# Mutations in a minibinder against bacterial glutaredoxin

The binder covers a patch of bacterial glutaredoxin where two loops meet a helix, presenting aromatic and other nonpolar side chains bordered by polar and charged ones. All structures and changes in binding described here come from computation rather than experiment.

Target sequence: MKPVKMYCTSYCPFCSMASRLLNSKGIDYEEINLDGKPEEKAELIQKTGHMTVPQIFIGNEFIGGYQELAALDASGQLDNKLNN

Starting binder: SPELLREHLAAIDRIASHVRRNDPGNRFLLDAVEKNIRAARQAPDLTRADVEQQRAFAEMVINQ

The two are predicted to dock like this:
């Protein structure tokens, strides 16, 4: 199963939603907290083009945020992303 | 910034009011609201982007 990473902050409500979804599916993930790290947050935004957290990666592929993760789960494609 | 904090908390309050009225058994959202309030009051680097994201989350919850 490919590694999952989620960049987040402690005051991000969509991060709570993404965490709940991943946990409900039994998916382990590395949480990378950006509180107090504005340069790292800016660098991530520059890399992905997304202005907000969560920012979720499966392996080296950028998935997007909560809405994109939820769409993959709802379409039944999340397990395929994790294993292929 | 006290202004950003007030705006952030106002967005959270909209979520809390909506959930309590329309989905009062939703422990997950109510717990998330409590967590976000605590975190926001302890986040000295709260930004405009953070406030806008909280507003977007409120819109998602209210408009579901």
């Amino acid at each position: 199963m490919k590694p999952v990473k989620m960049y987040c902050t402690s005051y991000c409500p969509f991060c709570s939603m993404a965490s709940r979804l991943l946990n409900s599916k039994g998916i382990d993930y590395e949480e990378i907290n950006l509180d107090g790290k504005p340069e790292e947050k800016a660098e991530l935004i520059q890399k992905t083009g997304h202005m907000t957290v969560p920012q979720i990666f499966i392996g080296n592929e950028f998935i997007g945020g909560y809405q994109e993760l939820a769409a993959l789960d709802a379409s039944g494609q999340l397990d395929n992303k994790l294993n292929n | 910034s006290p202004e950003l904090l007030r705006e952030h908390l106002a967005a959270i309050d909209r979520i809390a009011s909506h959930v309590r009225r329309n989905d009062p058994g939703n422990r997950f959202l109510l717990d998330a609201v409590e967590k976000n309030i605590r975190a926001a009051r302890q986040a000295p680097d709260l930004t405009r982007a953070d406030v806008e994201q909280q507003r977007a989350f409120a819109e998602m919850v209210i408009n579901q």

Each mutant is made from and compared with the baseline, the best design up to that point. Mutations are always in the binder.

## F28->Y

F28, in helix 2, lies against target S16, M17 and R20. The tyrosine mutant ranks lower and has no reliably predicted pose. The added hydroxyl may be poorly suited to a largely nonpolar contact.

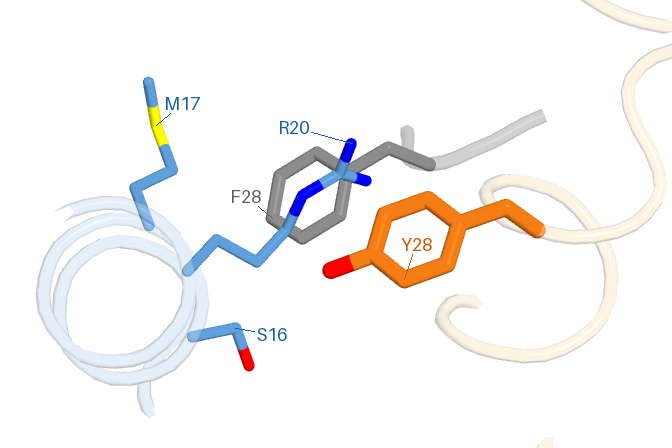
F28->Y beside target S16, M17 and R20, with the old side chain gray, the new one orange and target residues blue. The close-ups each come from a single predicted structure, whose polar contacts are dashed; the description keeps to bonds found in a majority of the models.

## L46->I

Loop residue L46 rests on target Y11. Isoleucine ranks higher and enters the baseline. I46 only grazes target Y11 and binder D50 stops packing there, but binder H8 now meets that ring and N36 hydrogen-bonds to the target S10 backbone. The beta-branched side chain may help indirectly by repositioning the loop.

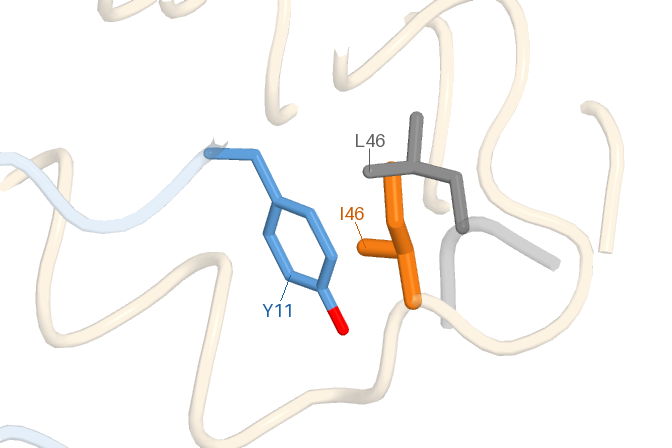
L46->I beside target Y11.

## A40->R and D45->G

A40, in helix 2, and D45, in the loop, both brush target Y11, and D45 also just reaches target P38. Together, the mutations rank far lower. No dependable pose emerges, and the effect of a bulky arginine cannot be separated from that of a more flexible loop.

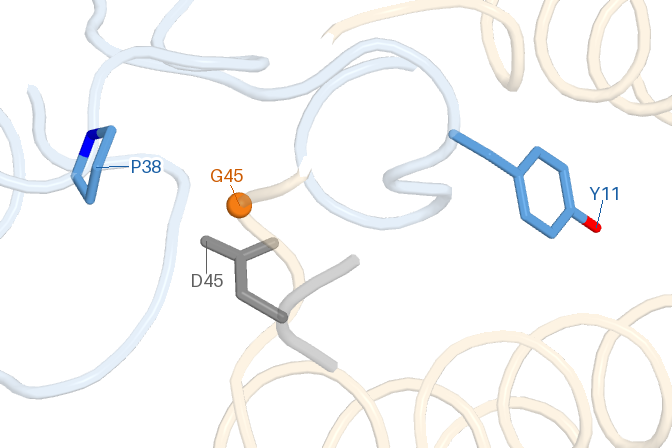
D45->G beside target Y11 and P38.

## A39->K

In helix 2, A39 sits against target S10 and Y11. With lysine here, the design ranks far lower and cannot be placed with confidence. A long, charged chain probably does not fit where a methyl group meets the target.

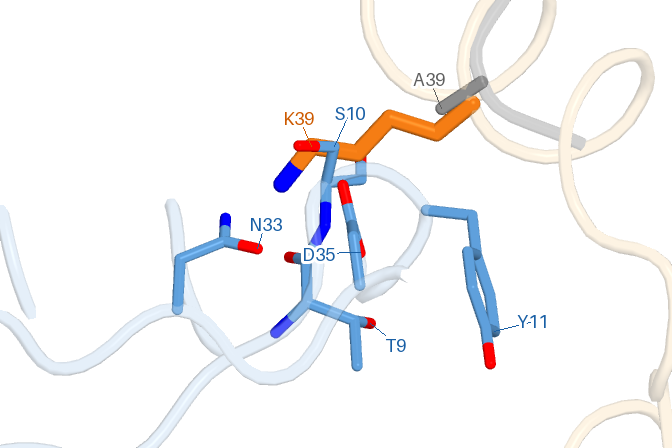
A39->K, overlaid on the baseline pose, with target T9, S10, Y11, N33 and D35.

## D50->T

D50, in helix 3, forms a salt bridge with target K41. Threonine ranks far lower, leaving the binding arrangement uncertain. A neutral side chain cannot keep the charge pair, which plausibly explains the drop.

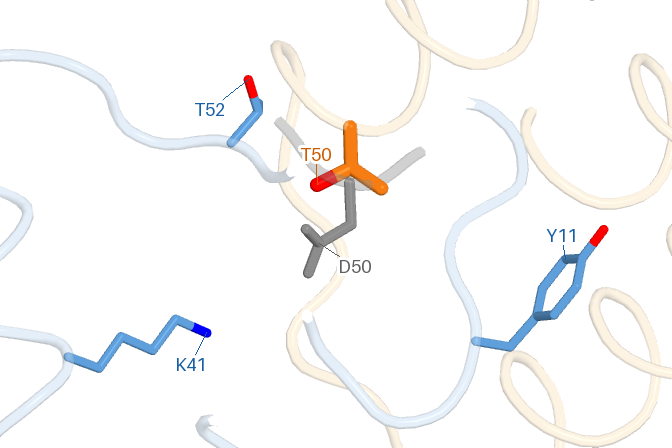
D50->T beside target Y11, K41 and T52.

## H8->M

H8 reaches from helix 1 to pack against target Y11. The methionine mutant ranks far higher and becomes the baseline. M8 itself hardly contacts the ring, but binder D45 now packs against target Y11 and P38 and makes a backbone hydrogen bond to target K41. The flexible, nonpolar methionine may let the binder's loop settle closer.

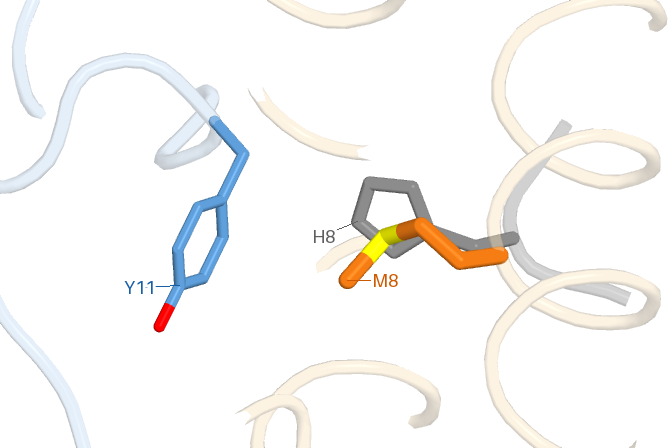
H8->M beside target Y11.

## M60->R

M60, in helix 3, leans on target F14. Arginine ranks far lower and yields no trustworthy pose. In this baseline, a charge may be hard to accommodate at that nonpolar contact.

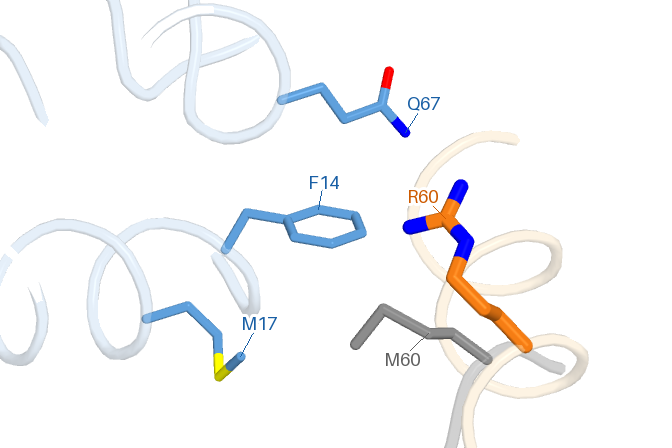
M60->R, overlaid on the baseline pose, with target F14, M17 and Q67.

## F57->I

The ring of F57, in helix 3, covers target P13, F14 and M17. The isoleucine mutant ranks far lower, with its placement unresolved. A smaller, branched side chain probably cannot span this hydrophobic patch.

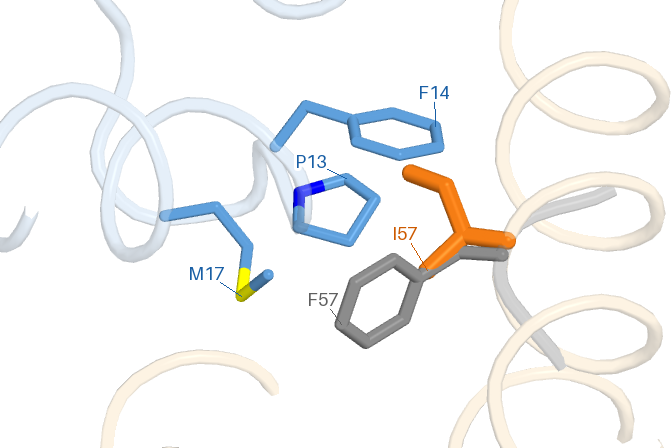
F57->I, overlaid on the baseline pose, with target P13, F14 and M17.

## K35->D and D45->E

K35, in helix 2, contacts target S10. Loop residue D45 packs against target Y11 and P38, hydrogen-bonds to that tyrosine and makes a backbone hydrogen bond to target K41. The double mutant ranks far lower and lacks a reliable pose. The charge reversal, the longer loop side chain or both could be responsible.

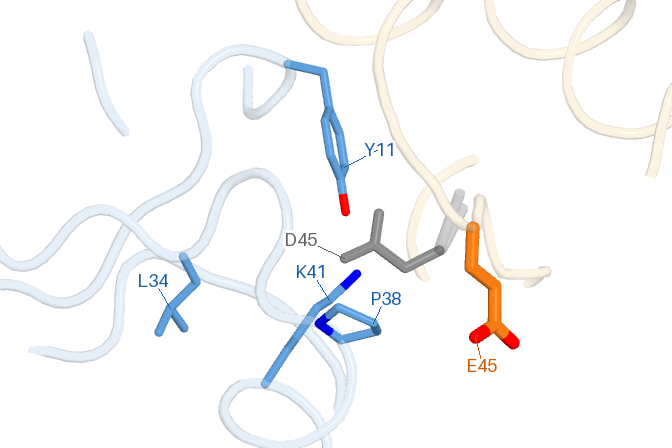
D45->E from the double mutant, overlaid on the baseline pose, with target Y11, L34, P38 and K41.

## D45->E

Here only D45 changes, at its contact with target Y11, P38 and K41. This mutant also ranks far lower, again without a convincing pose, so D45->E is sufficient for a large drop. Glutamate keeps the charge but adds a methylene, suggesting that length and geometry matter in this loop.

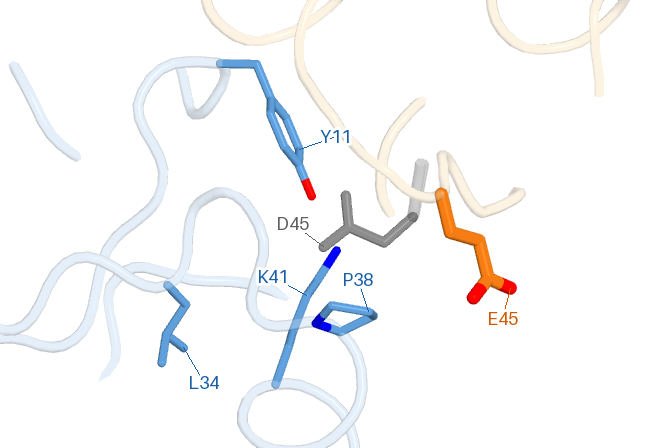
D45->E, overlaid on the baseline pose, with target Y11, L34, P38 and K41.

## N36->M

N36, in helix 2, hydrogen-bonds to the target S10 backbone and touches target Y11. Methionine ranks lower. It packs against target Y11 and P13, and binder M8, D50 and Q54 gain contacts with that tyrosine, while binder D45 and Q53 lose some packing. The gains apparently do not offset these losses and the missing asparagine hydrogen bond.

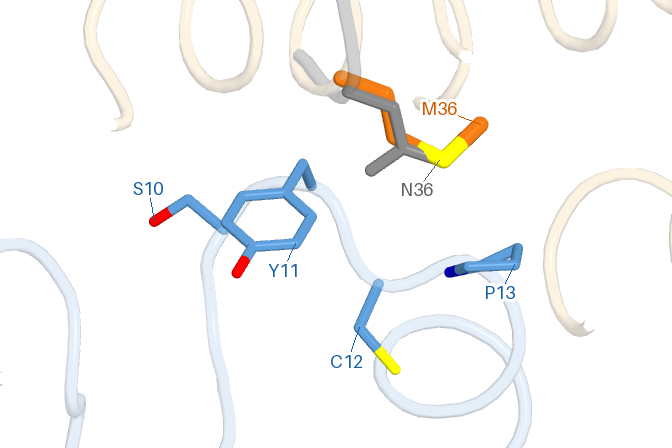
N36->M beside target S10, Y11, C12 and P13.

## A40->D

A40 makes only glancing contact with target Y11. With aspartate, the design ranks far lower and its pose is uncertain. A carboxylate may be unfavorable so near the ring, and aspartate also supports helices less well than alanine.

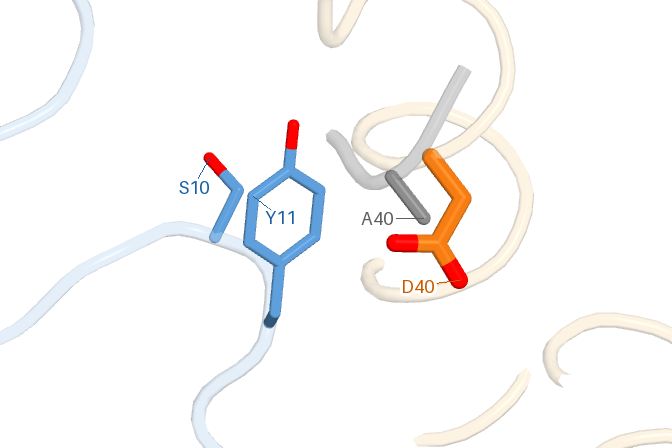
A40->D beside target S10 and Y11.

## F57->L

Leucine replaces the F57 ring that spans target P13, F14 and M17. The mutant ranks far lower, and no pose is predicted with confidence. Leucine is hydrophobic and suits helices, so this result, alongside isoleucine's, points to a need for the broad aromatic face.

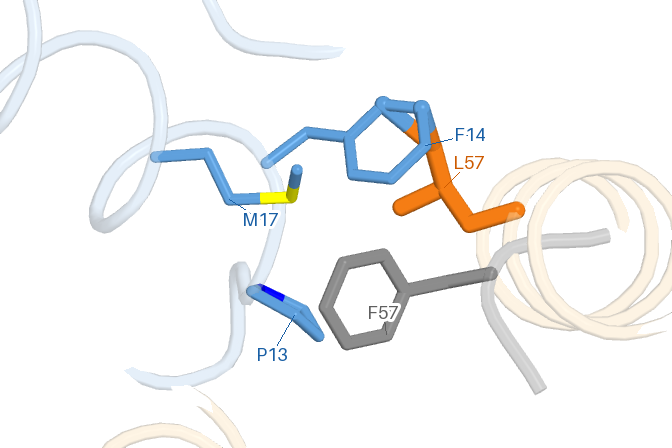
F57->L beside target P13, F14 and M17.

## A39->G and M60->R

A39 presses against target S10 and Y11, and M60 against target F14. The pair ranks higher, and both mutations are carried forward. G39 scarcely meets its target neighbors, R60 keeps the contact with target F14, and binder D45 stops packing against target Y11.

M60->R alone ranks far lower on the same baseline, so glycine makes the difference, perhaps by giving the binder room to shift and accommodate arginine. Whether arginine itself adds anything is unknown.

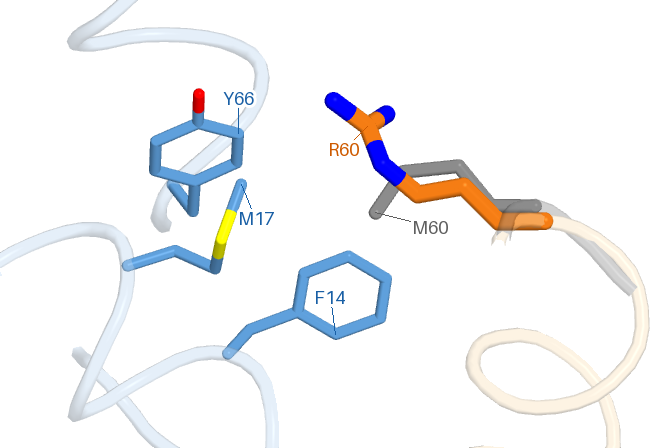
M60->R beside target F14, M17 and Y66.

## A32->M

A32, in helix 2, just reaches target S16. Methionine ranks higher and joins the baseline. M32 packs against target P13 and S16, probably filling space that alanine leaves open. This seems to outweigh the loss of binder D45's hydrogen bond to target Y11 and binder Q53's contact with target P13.

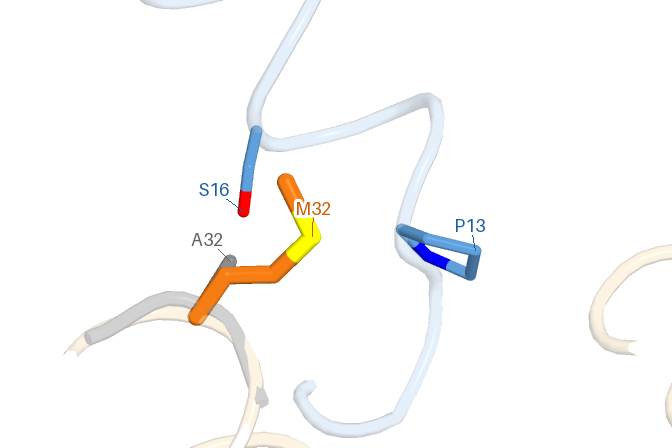
A32->M beside target P13 and S16.

## F28->E

F28 still lies across target S16, M17 and R20. The glutamate mutant ranks lower. E28 forms a salt bridge with target R20, binder D45 regains its hydrogen bond to target Y11, and binder R60 reaches target M17. The ring's packing is gone, however, and as with tyrosine, a more polar side chain appears less suitable.

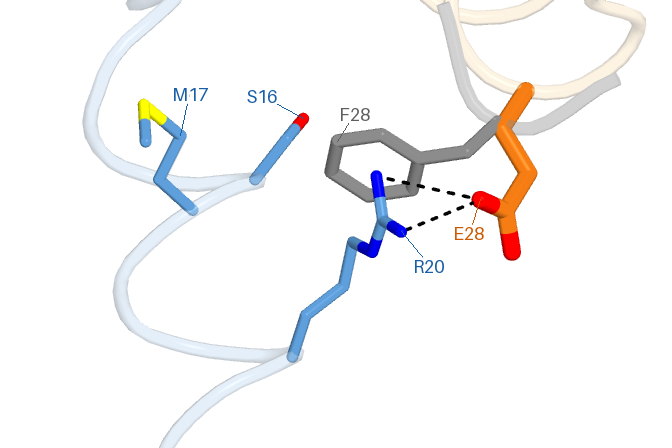
F28->E beside target S16, M17 and R20.

## A43->Q

Loop residue A43 touches target Y11. Glutamine ranks about level with the baseline and is not kept. Q43 retains that contact, reaches target D35 and hydrogen-bonds to the target G36 backbone. The contacts do not explain why these additions bring no gain.

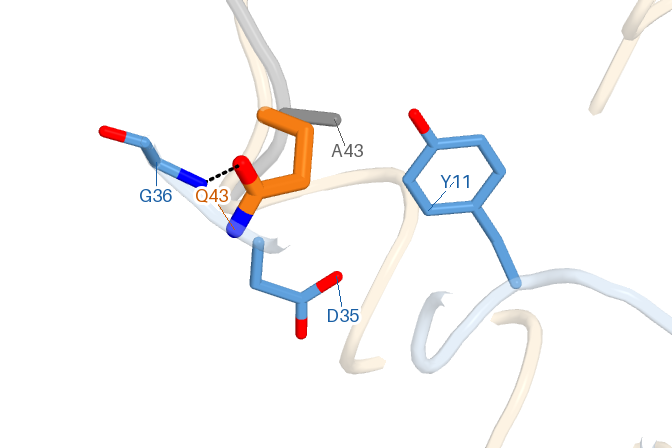
A43->Q beside target Y11, D35 and G36.

## A40->R

Arginine replaces A40 at the edge of target Y11, this time as a single mutation. It ranks far lower. R40 packs against that tyrosine and hydrogen-bonds to its backbone, but binder K35 and N36 lose their interactions with target S10, and binder A43 its packing on target Y11. Together with aspartate, this suggests that larger, charged residues here disturb the surrounding interface.

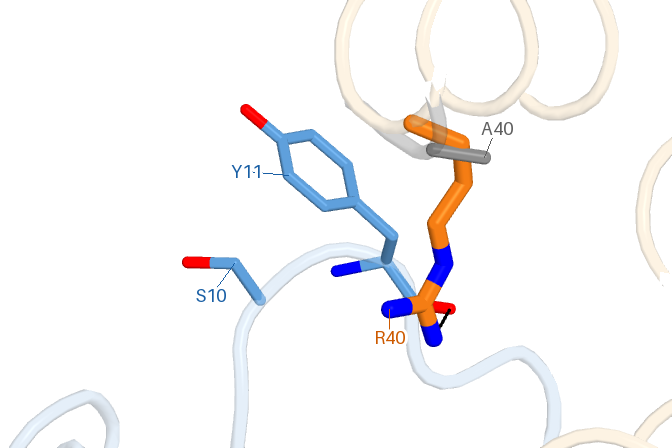
A40->R beside target S10 and Y11, with the baseline binder overlaid on the mutant's pose.

## The resulting design

The best design carries H8->M, A32->M, A39->G, L46->I and M60->R. It ranks far higher than the starting binder, and its interface is predicted with confidence.

Final sequence: SPELLREMLAAIDRIASHVRRNDPGNRFLLDMVEKNIRGARQAPDITRADVEQQRAFAERVINQ

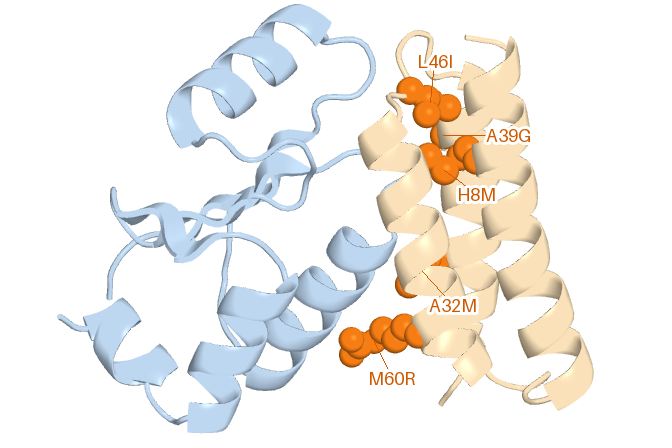
The whole final complex, with the target pale blue, the binder pale orange and side chains that differ from the start as orange spheres.

## What this target wants from a binder

Along the target helix bearing P13, F14, S16 and M17, the predictions favor broad nonpolar cover: phenylalanine at binder positions 28 and 57, and methionine at 32. Polar replacements at 28 and smaller aliphatic ones at 57 are disfavored. Binder R60 also lies on target F14, but fares well only alongside G39.

Around target S10 and Y11, the predictions favor small residues at binder positions 39 and 40, with methionine at 8 and isoleucine at 46 apparently helping indirectly. Aspartate is preferred to glutamate at 45.

Polar contacts complete the modelled interface. Binder N36, Q53 and Q54 hydrogen-bond to the backbone of target S10, V53 and Y11, respectively, although the two glutamines are untested, and binder D50 pairs with target K41. The predictions argue against removing the amide at 36 or the charge at 50, and against adding bulk or charge at 39 and 40, even when the new side chain makes contacts of its own.